# Antibody contacts with the helix, strand and loops of a DUF1643 protein

The target was a DUF1643 domain-containing protein from Eubacteriales. Its binding site spanned a helix, a neighboring strand and nearby loops, and the binder was an antibody Fv. All structures and outcomes here were predicted by a structural model and, though plausible, have not been verified experimentally.

Target sequence: MSMANTIETNSTVKTTAVFSKNRKDRYLLKAEWDSNKKSFAIIMTFPSSADELTLNQTTMLVSNEAIKNDFGSVSIVNVFSSINNEAPKIDKTNTSIVMRECENADTIIVAYGRNTSHEEEKRTF

Starting antibody: VH: QVQLVQSGAEVKKPGASVKLSCKASGFTFNSFAISWVRQAPGQGLEWMGEIVLPYGTTNYAQKFQGRVTITADTSTSTAYMELSSLRSEDTAVYYCARGLPLIVPEYPPRIRFLLSSWGQGTLVTVSS VL: DIQMTQSPSSLSASVGDKVTITCHASQGISDNLAWYQQKPGKAPKPLIYAADNLMSGVPSRFSGGGSGADYTLTISSLQPEDFATYYCQQYYSLPLTFGQGTKVEIK

Structure prediction before any mutation:
């Protein structure tokens, strides 16, 4: 078998999702590919329907940006945990997981509260 | 390892100004908030203000508005606090602290900062 | 500004005692309350946020409670390393404000 002008590379990504038992809430979506590199957390408003295997466009864009900037992981957390956006509610489990991921992150991005017509500067970071 | 290293102790006369530094390491400096808190001898903690580095915005307690200026230099990962028109009651230990996001879960949501990691403190003594 | 009033301002207790510190806000703060511990000569450190969530590494003998305008910090079985001053702090609105502190001393 001749493979003279090819190179095979591979990689492993550990993905983790944390849901409520009834799966109506998603508290965390995390991807890790290099534990020796810096960690990245992003706070959004509401979780998407993505899980540890089924990615969406936002999850892919955030992960690719983290890879470009030489991070080894990304943690996606949200202000509100409800997947369907039906009623924002206070969730103490979500509060705890958001803080844990922020404590462990080297970089945090807050990606909510933006108004493309009018900036809400005092409402975001 | 998150670390905040503050400048050394200062002795000042009333009416002078002081500018303290807070050098950060172990985290991405411009993705967090830096707060300044002071503590007069034998007294409690008093929040002075913050700089929210991603947006460069500052918030000051009204008591210090007009006398305090909080700035940062992202190239050196250093925050600064300048307090002017010093009085004897400004004698205190001054702390810087890194803020972690704390969500006030109202709609629209608000972000505040938990003072998670603190510098060692800088004593400023104001005496004639 | 939201004023935070702690009670008591100091207390003496023995190792193994249950200690309860109260914190009253001048208005409701919807569980947006943190507790900090400060040992002599050291910077404060956070113990609790959102009224009752422990920071990582904080022993389970610490707990937070209360709602609305009235909150508590409880140490279920006091240990030698718990002799410190404790501060509540609201983060509902700016400016952030601390209680005046509660000094816990060995009896």
């Amino acid at each position: 078998m001749s493979m003279a002008n090819t190179i095979e590379t591979n990689s492993t990504v550990k993905t983790t999702a944390v849901f409520s038992k009834n799966r109506k809430d998603r508290y965390l979506l995390k991807a890790e590919w290099d534990s020796n590199k810096k960690s990245f957390a992003i706070i959004m408003t509401f979780p998407s329907s993505a899980d540890e295997l089924t990615l969406n466009q936002t999850t892919m864009l955030v992960s690719n940006e983290a890879i470009k900037n030489d991070f080894g992981s990304v943690s996606i957390v949200n202000v509100f945990s409800s997947i369907n956006n039906e009623a924002p509610k206070i969730d103490k489990t979500n509060t705890s997981i958001v803080m844990r991921e922020c404590e462990n992150a080297d970089t945090i991005i807050v990606a909510y509260g933006r108004n493309t017509s009018h900036e809400e500067e005092k409402r975001t970071f | 390892q998150v670390q905040l290293v503050q400048s050394g102790a200062e002795v000042k006369k009333p009416g002078a100004s002081v500018k303290l530094s807070c050098k950060a390491s172990g985290f991405t400096f411009n993705s967090f908030a830096i707060s300044w808190v002071r503590q007069a001898p034998g007294q409690g903690l008093e929040w002075m203000g913050e700089i929210v580095l991603p947006y460069g915005t500052t918030n000051y307690a009204q008591k210090f508005q007009g006398r305090v200026t909080i700035t940062a230099d992202t190239s050196t990962s250093t925050a600064y606090m300048e307090l002017s028109s010093l009085r004897s009651e400004d004698t205190a230990v001054y702390y810087c602290a890194r803020g972690l996001p704390l969500i006030v879960p109202e709609y629209p949501p608000r972000i505040r900062f938990l003072l998670s990691s603190w510098g060692q403190g800088t004593l400023v003594t104001v005496s004639s | 500004d939201i004023q935070m009033t702690q009670s008591p301002s100091s207390l003496s207790a023995s190792v193994g005692d249950k200690v309860t510190i109260t914190c009253h806000a001048s208005q409701g703060i919807s569980d947006n309350l943190a507790w900090y511990q400060q040992k002599p000569g050291k910077a404060p450190k956070p113990l609790i946020y959102a009224a009752d969530n422990l920071m990582s590494g904080v022993p389970s003998r610490f707990s937070g409670g209360g709602s609305g305008a009235d909150y508590t910090l409880t140490i279920s079985s006091l240990q030698p390393e718990d002799f410190a001053t404790y501060y509540c702090q609201q983060y509902y609105s700016l400016p952030l404000t601390f209680g005046q502190g509660t000094k816990v001393e060995i009896k």

Antibody residues are labeled HC (heavy chain) or LC (light chain) and numbered sequentially along each chain. Unlabeled residues belong to the target. Each round mutated the current lead and was compared with it.

## The hydrophobic patch and the helix face

Round 1 combined HC Y to E at position 55 with HC P to A at position 101. The tyrosine had only grazed V110 and R114, while the proline, in CDR-H3, had rested against I43, C102 and I108. Predicted affinity decreased. HC E55 found no steady partner, HC A101 merely brushed I43 and M99, and the antibody shifted, losing hydrogen bonds from HC T28 and HC S31. Alanine was probably too small to fill the proline's hydrophobic niche.

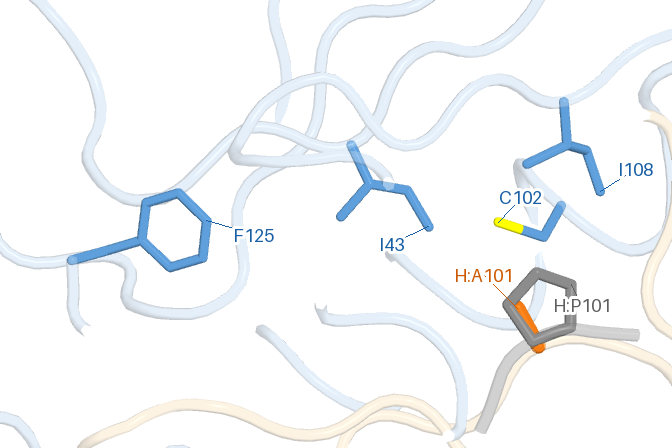
HC P to A at position 101 beside I43, C102 and I108, with the old side chain gray, the new one orange and target residues blue. Here and below, any dashes link polar atoms that lie close in one sampled model; only those that persist from model to model count as bonds in the text.

In round 2, the mutations were HC F to W at position 32 and LC S to L at position 56. The phenylalanine had lain against D106 and I108, and the serine had hydrogen-bonded to E103. The pair was computed to be unfavorable. HC W32 retained only I108, and LC L56 hardly reached E103. A leucine side chain cannot donate a hydrogen bond, so the carboxylate's lost partner may explain part of the decline.

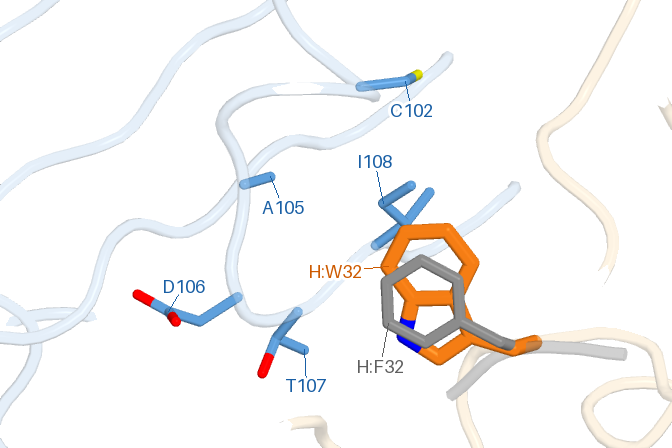
HC F to W at position 32, with D106, T107 and I108.

Round 3 introduced HC R to F at position 110, which had skimmed Y112, and LC Y to D at position 49, a framework residue lying on T95 and M99. Predicted binding was much weaker. HC F110 remained peripheral, while LC D49 kept M99 but lost T95. Putting a short, charged group against methionine, where a ring had been, was the likelier problem.

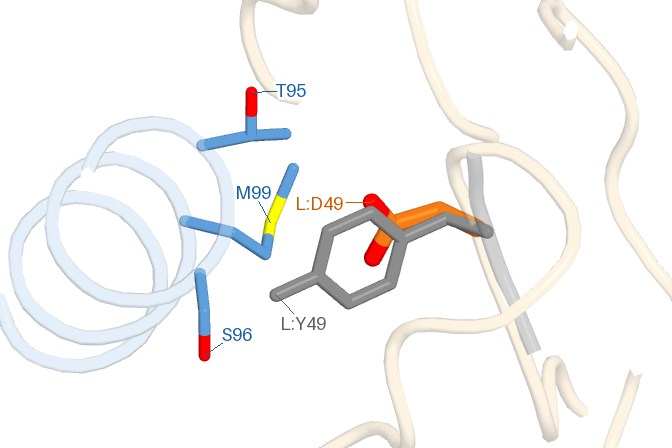
LC Y to D at position 49, facing T95, S96 and M99.

Round 4 paired HC V to M at position 52, which had no stable target contact, with HC L to W at position 102, which had touched M99. These mutations were predicted to diminish binding sharply. The model could not place the antibody reliably, so no new contacts could be read. Both residues grew, but crowding was only a guess.

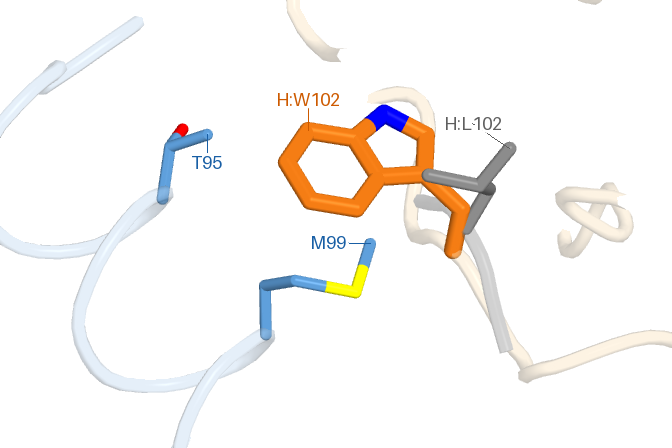
HC L to W at position 102, near T95 and M99.

Round 5 made LC Y to W at position 49 and LC D to H at position 52. The tyrosine had covered T95 and M99, and the aspartate had formed a salt bridge with K92. Predicted affinity fell. LC W49 added S96, but LC H52 scarcely met K92, HC P101 left I43, and HC L114 left M99. The missing charge pair and disturbed neighbors plausibly outweighed the larger ring's reach.

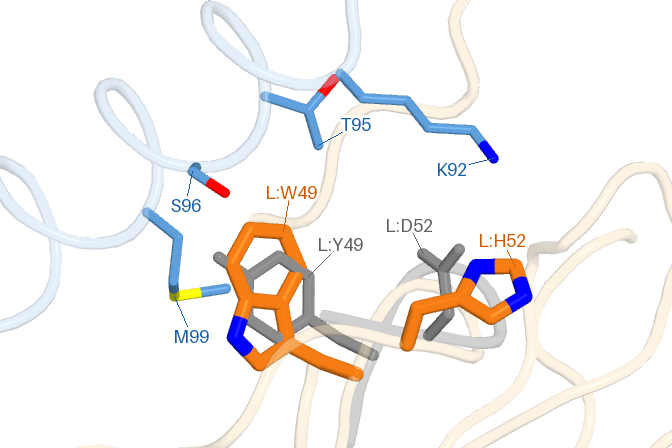
LC Y to W at position 49 and LC D to H at position 52, with K92, T95, S96 and M99.

## Along the strand

Round 6 brought HC P to Q at position 54, a CDR-H2 site without steady target contact, and LC Y to F at position 49, over T95 and M99. The combination was predicted to boost binding and became the current lead. HC Q54 settled against I109 and hydrogen-bonded to the backbone of V110, while LC F49 preserved the tyrosine's contacts. Glutamine's amide probably suited the exposed strand backbone, and the tyrosine hydroxyl seemed dispensable, although neither mutation was tested alone.

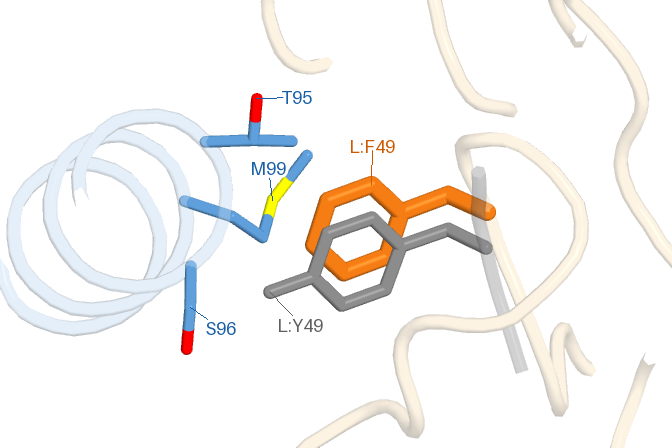
LC Y to F at position 49, against T95, S96 and M99.

Round 7 tried HC T to I at position 28 and HC P to I at position 108. The threonine had hydrogen-bonded to D106 and T107, including a backbone-to-backbone bond with D106, whereas the proline had no regular partner. Predicted binding weakened. The antibody moved, HC I28 kept only its packing against T107, and HC I108 stayed unengaged. Removing the threonine hydroxyl likely loosened the polar network at the strand's start.

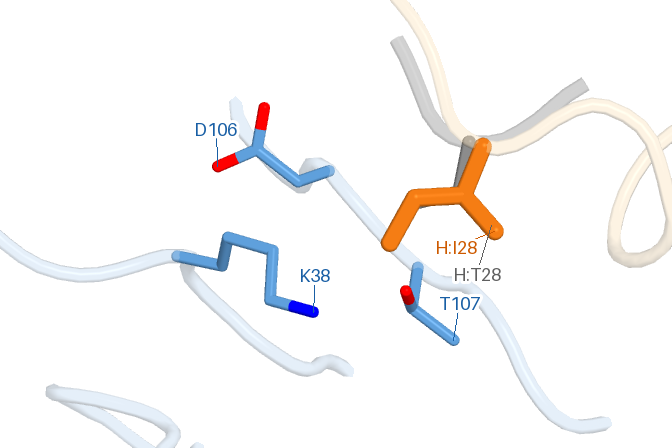
HC T to I at position 28, next to D106 and T107.

## Around CDR-H3

Round 8 combined HC L to W at position 102, on M99, with HC Y to R at position 107, on P88. This was computed to be unfavorable. HC W102 spread across T95, V98 and M99, and HC R107 still met P88, but the complex rearranged, separating HC P101 from I43 and LC F49 from T95. Tryptophan may have displaced useful neighbors, which would also fit round 4.

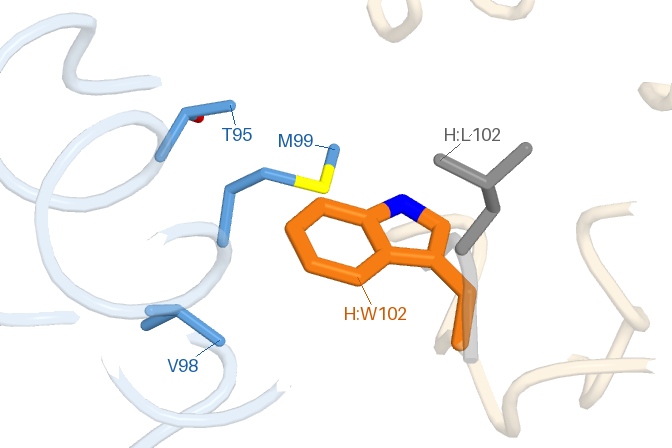
HC L to W at position 102, among T95, V98 and M99.

In round 9 came HC G to Y at position 26, which had brushed D106, and HC I to L at position 103, which had contacted I43 and V79. Predicted affinity was essentially unchanged, and the current lead stayed. HC Y26 made no lasting contact, and HC L103 traded I43 for V98, suggesting that leucine suited this hydrophobic spot too. The antibody shifted and lost some CDR-H1 contacts with D106 and T107, and why that cost so little was unclear.

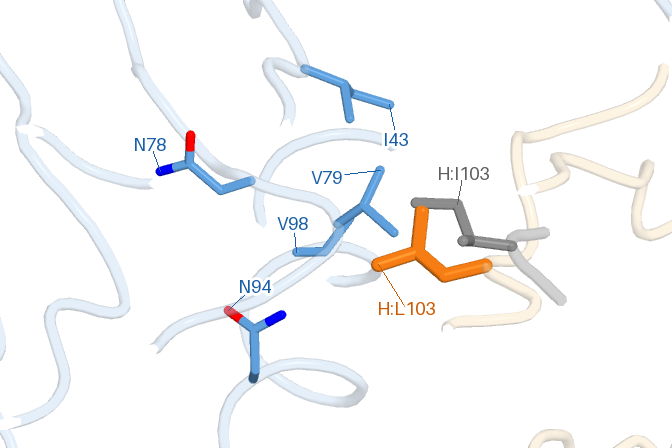
HC I to L at position 103, near I43, V79 and V98.

Round 10 made HC I to M at position 103, beside I43 and V79, and HC L to M at position 114, on M99. Predicted binding was weaker. HC M103 touched V79 and V98, just as leucine had, and HC M114 kept M99, so the contacts did not explain the decline. Flexible methionines may have cost more to immobilize than branched side chains.

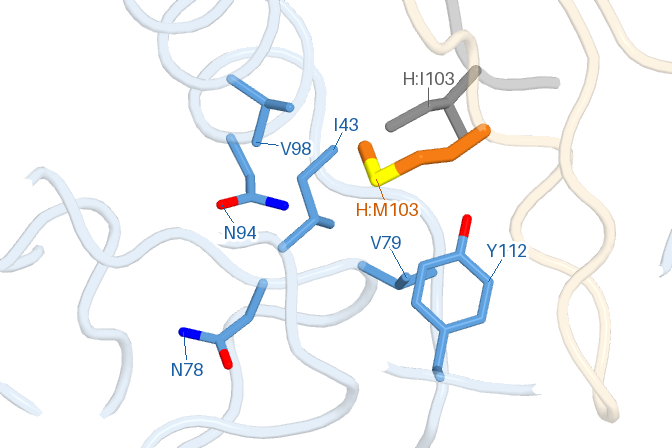
HC I to M at position 103, with I43, V79 and V98.

Round 11 involved HC P to H at position 109 and HC I to L at position 111. The proline had nestled against V79, F80 and Y112, with a backbone hydrogen bond to Y112, and the isoleucine had touched V110. Predicted binding held about level, leaving the current lead in place. HC H109 only skimmed G113 and R123, while HC L111 took up Y112. In the shifted complex, HC P101 reached V110 and HC I103 reached V98, perhaps offsetting the losses.

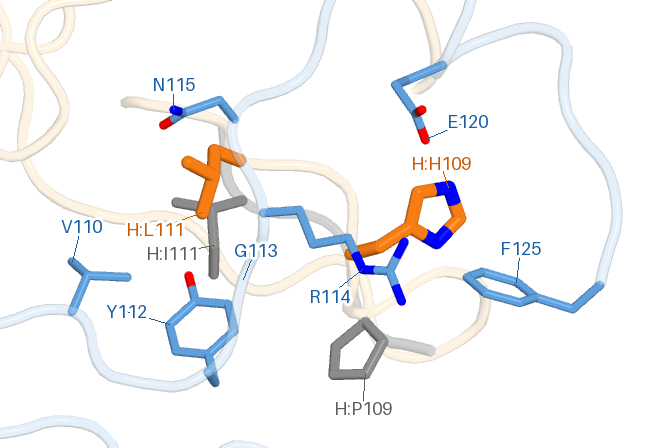
HC P to H at position 109 and HC I to L at position 111 near V110, Y112 and G113, with the old antibody overlaid on the new pose.

## CDR-H2 and its surroundings

Round 12 joined HC G to H at position 26, at the fringe of D106, with HC Q to L at position 54, which had touched I109 and bonded to the V110 backbone. Predicted affinity decreased. HC H26 remained marginal, and HC L54 leaned on V110 without a hydrogen bond. Nonpolar contact apparently could not replace the amide.

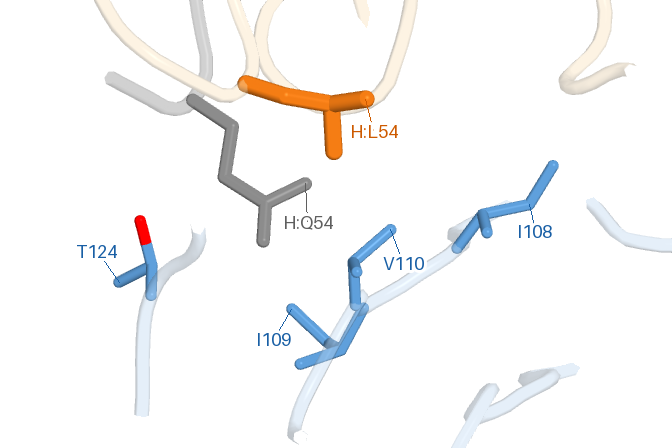
HC Q to L at position 54, alongside I108, I109 and V110.

Round 13 used HC Y to E at position 55, which had grazed V110 and T124, and HC P to K at position 105, which had rested on F80. Predicted affinity increased, and both mutations entered the current lead. HC E55 had no steady contact, while HC K105 lay against I90, presumably through its hydrocarbon stem. The antibody shifted, bringing HC I103 to V98, HC P109 to I90 and LC F49 to S96, though contacts with P88 and V110 were lost. Removing proline may have let CDR-H3 settle better. The result also pointed toward the alanine as round 1's liability.

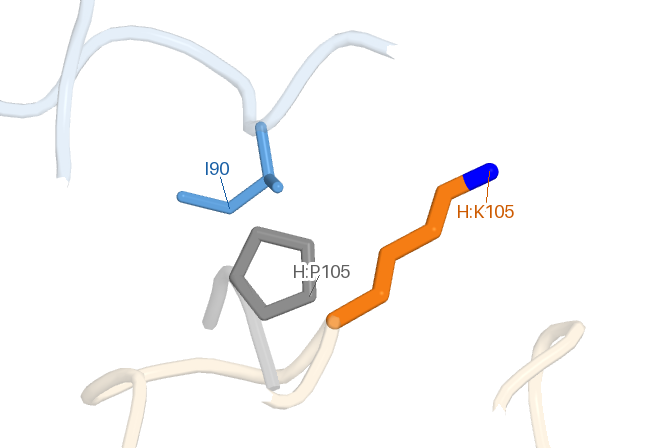
HC P to K at position 105 beside I90, with the old antibody overlaid on the new pose.

Round 14 tested HC Q to V at position 54 and LC D to Y at position 52. The glutamine had contacted I109 and bonded to the backbones of I108 and V110, and the aspartate had paired with K92. The mutations were predicted to diminish binding. HC V54 lost steady contact, LC Y52 barely reached K92, and HC P109 lost its hold on I90 and its bond to Y112. As in rounds 5 and 12, giving up matched polar interactions was the probable cost.

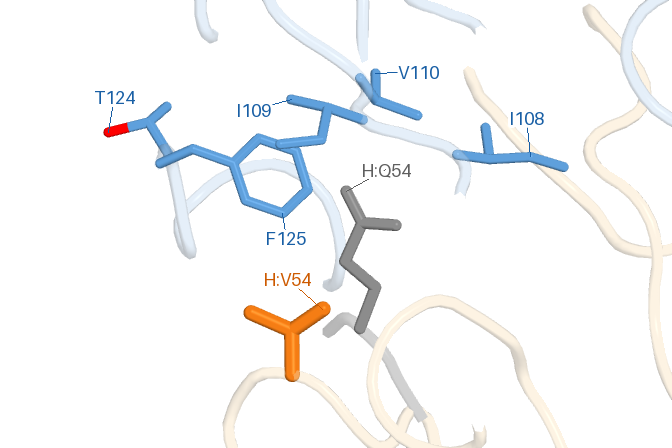
HC Q to V at position 54, opposite I108, I109 and V110.

## The helix near K92 and nearby contacts

Round 15 made HC Y to W at position 107, on F80, and LC N to L at position 53, which had lightly touched K92 and S96. Predicted binding was stronger, and this became the current lead. HC W107 spanned F80 and P88, LC L53 fitted against K92, T95 and S96, and the LC A50 backbone gained a hydrogen bond to K92, although HC Q54 lost its bond to I108. Both new side chains likely buried more nonpolar surface, and their contributions could not be separated.

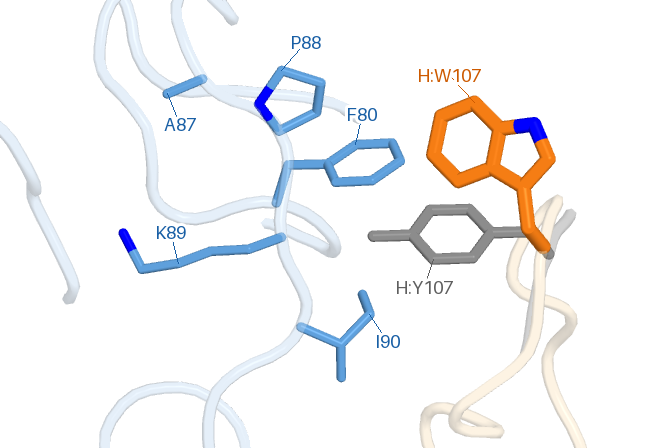
HC Y to W at position 107, by F80, P88 and I90.

Round 16 combined HC S to N at position 31, which had hydrogen-bonded to the I108 backbone, with LC L to H at position 53, on K92, T95 and S96. Predicted affinity dropped steeply. No dependable binding arrangement emerged, leaving the cause uncertain. Asparagine may have been too long for the serine's place, or histidine too polar for the leucine's.

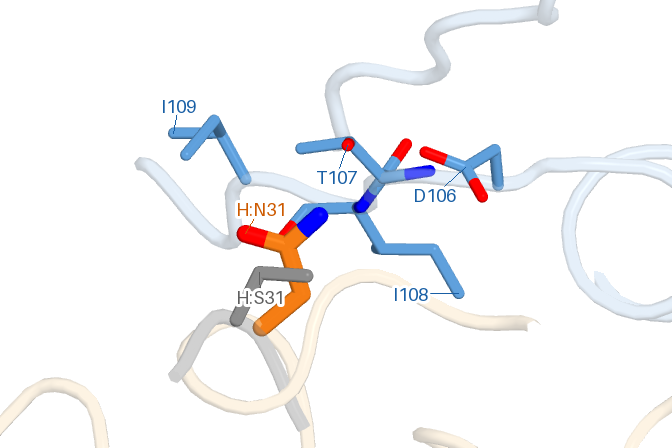
HC S to N at position 31 near T107 and I108, with the variant overlaid on the earlier design's pose.

Round 17 paired HC F to Y at position 27, which had grazed D106, with LC L to F at position 53, against K92, T95 and S96. The result was computed to be unfavorable. HC Y27 stayed peripheral, LC F53 lost T95, and LC D52 no longer packed against K92. A flat ring seemed to fit this helix surface less well than leucine.

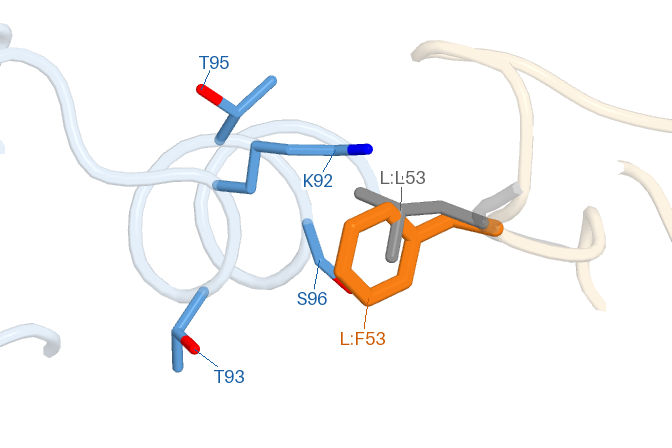
LC L to F at position 53, with K92, T95 and S96.

## What the target wants from a binder

The best design came from round 15, with far stronger predicted binding than the start and a confidently modeled interface. It carried HC Q54, HC E55, HC K105, HC W107, LC F49 and LC L53.

Final antibody: VH: QVQLVQSGAEVKKPGASVKLSCKASGFTFNSFAISWVRQAPGQGLEWMGEIVLQEGTTNYAQKFQGRVTITADTSTSTAYMELSSLRSEDTAVYYCARGLPLIVKEWPPRIRFLLSSWGQGTLVTVSS VL: DIQMTQSPSSLSASVGDKVTITCHASQGISDNLAWYQQKPGKAPKPLIFAADLLMSGVPSRFSGGGSGADYTLTISSLQPEDFATYYCQQYYSLPLTFGQGTKVEIK

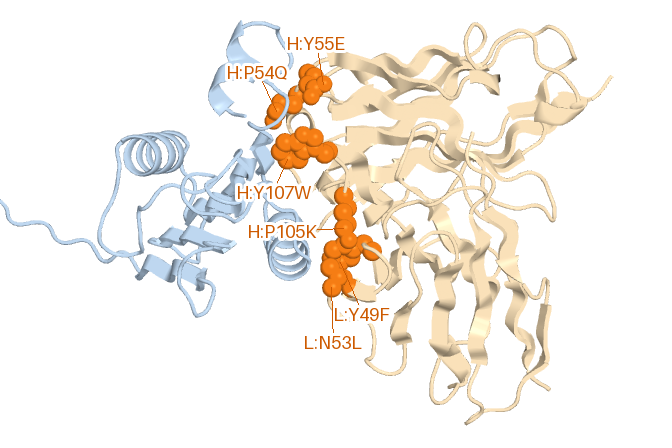
The whole final complex, with the target pale blue, the antibody pale orange and side chains differing from the start shown as orange spheres.

Because mutations came in pairs, single-position preferences remain inferences. The predictions favored a hydrophobic center, with HC P101 against I43, C102 and I108, leucines at HC 100, 102 and 114 around M99, and a branched aliphatic residue at HC 103 near V79 and V98. Over the loops, they favored a broad ring at HC 107 for F80 and P88, and HC K105 beside I90. On the helix, they favored phenylalanine at LC 49 and leucine at LC 53.

Around that center, the predictions favored matched polar groups: HC T28 for D106 and T107, HC S31 and HC Q54 for the strand backbone, LC D52 for K92, and LC S56 for E103. They argued against replacing those partners with nonpolar groups, shrinking HC P101, placing an acid at LC 49, or adding bulky rings at HC 102 and LC 53.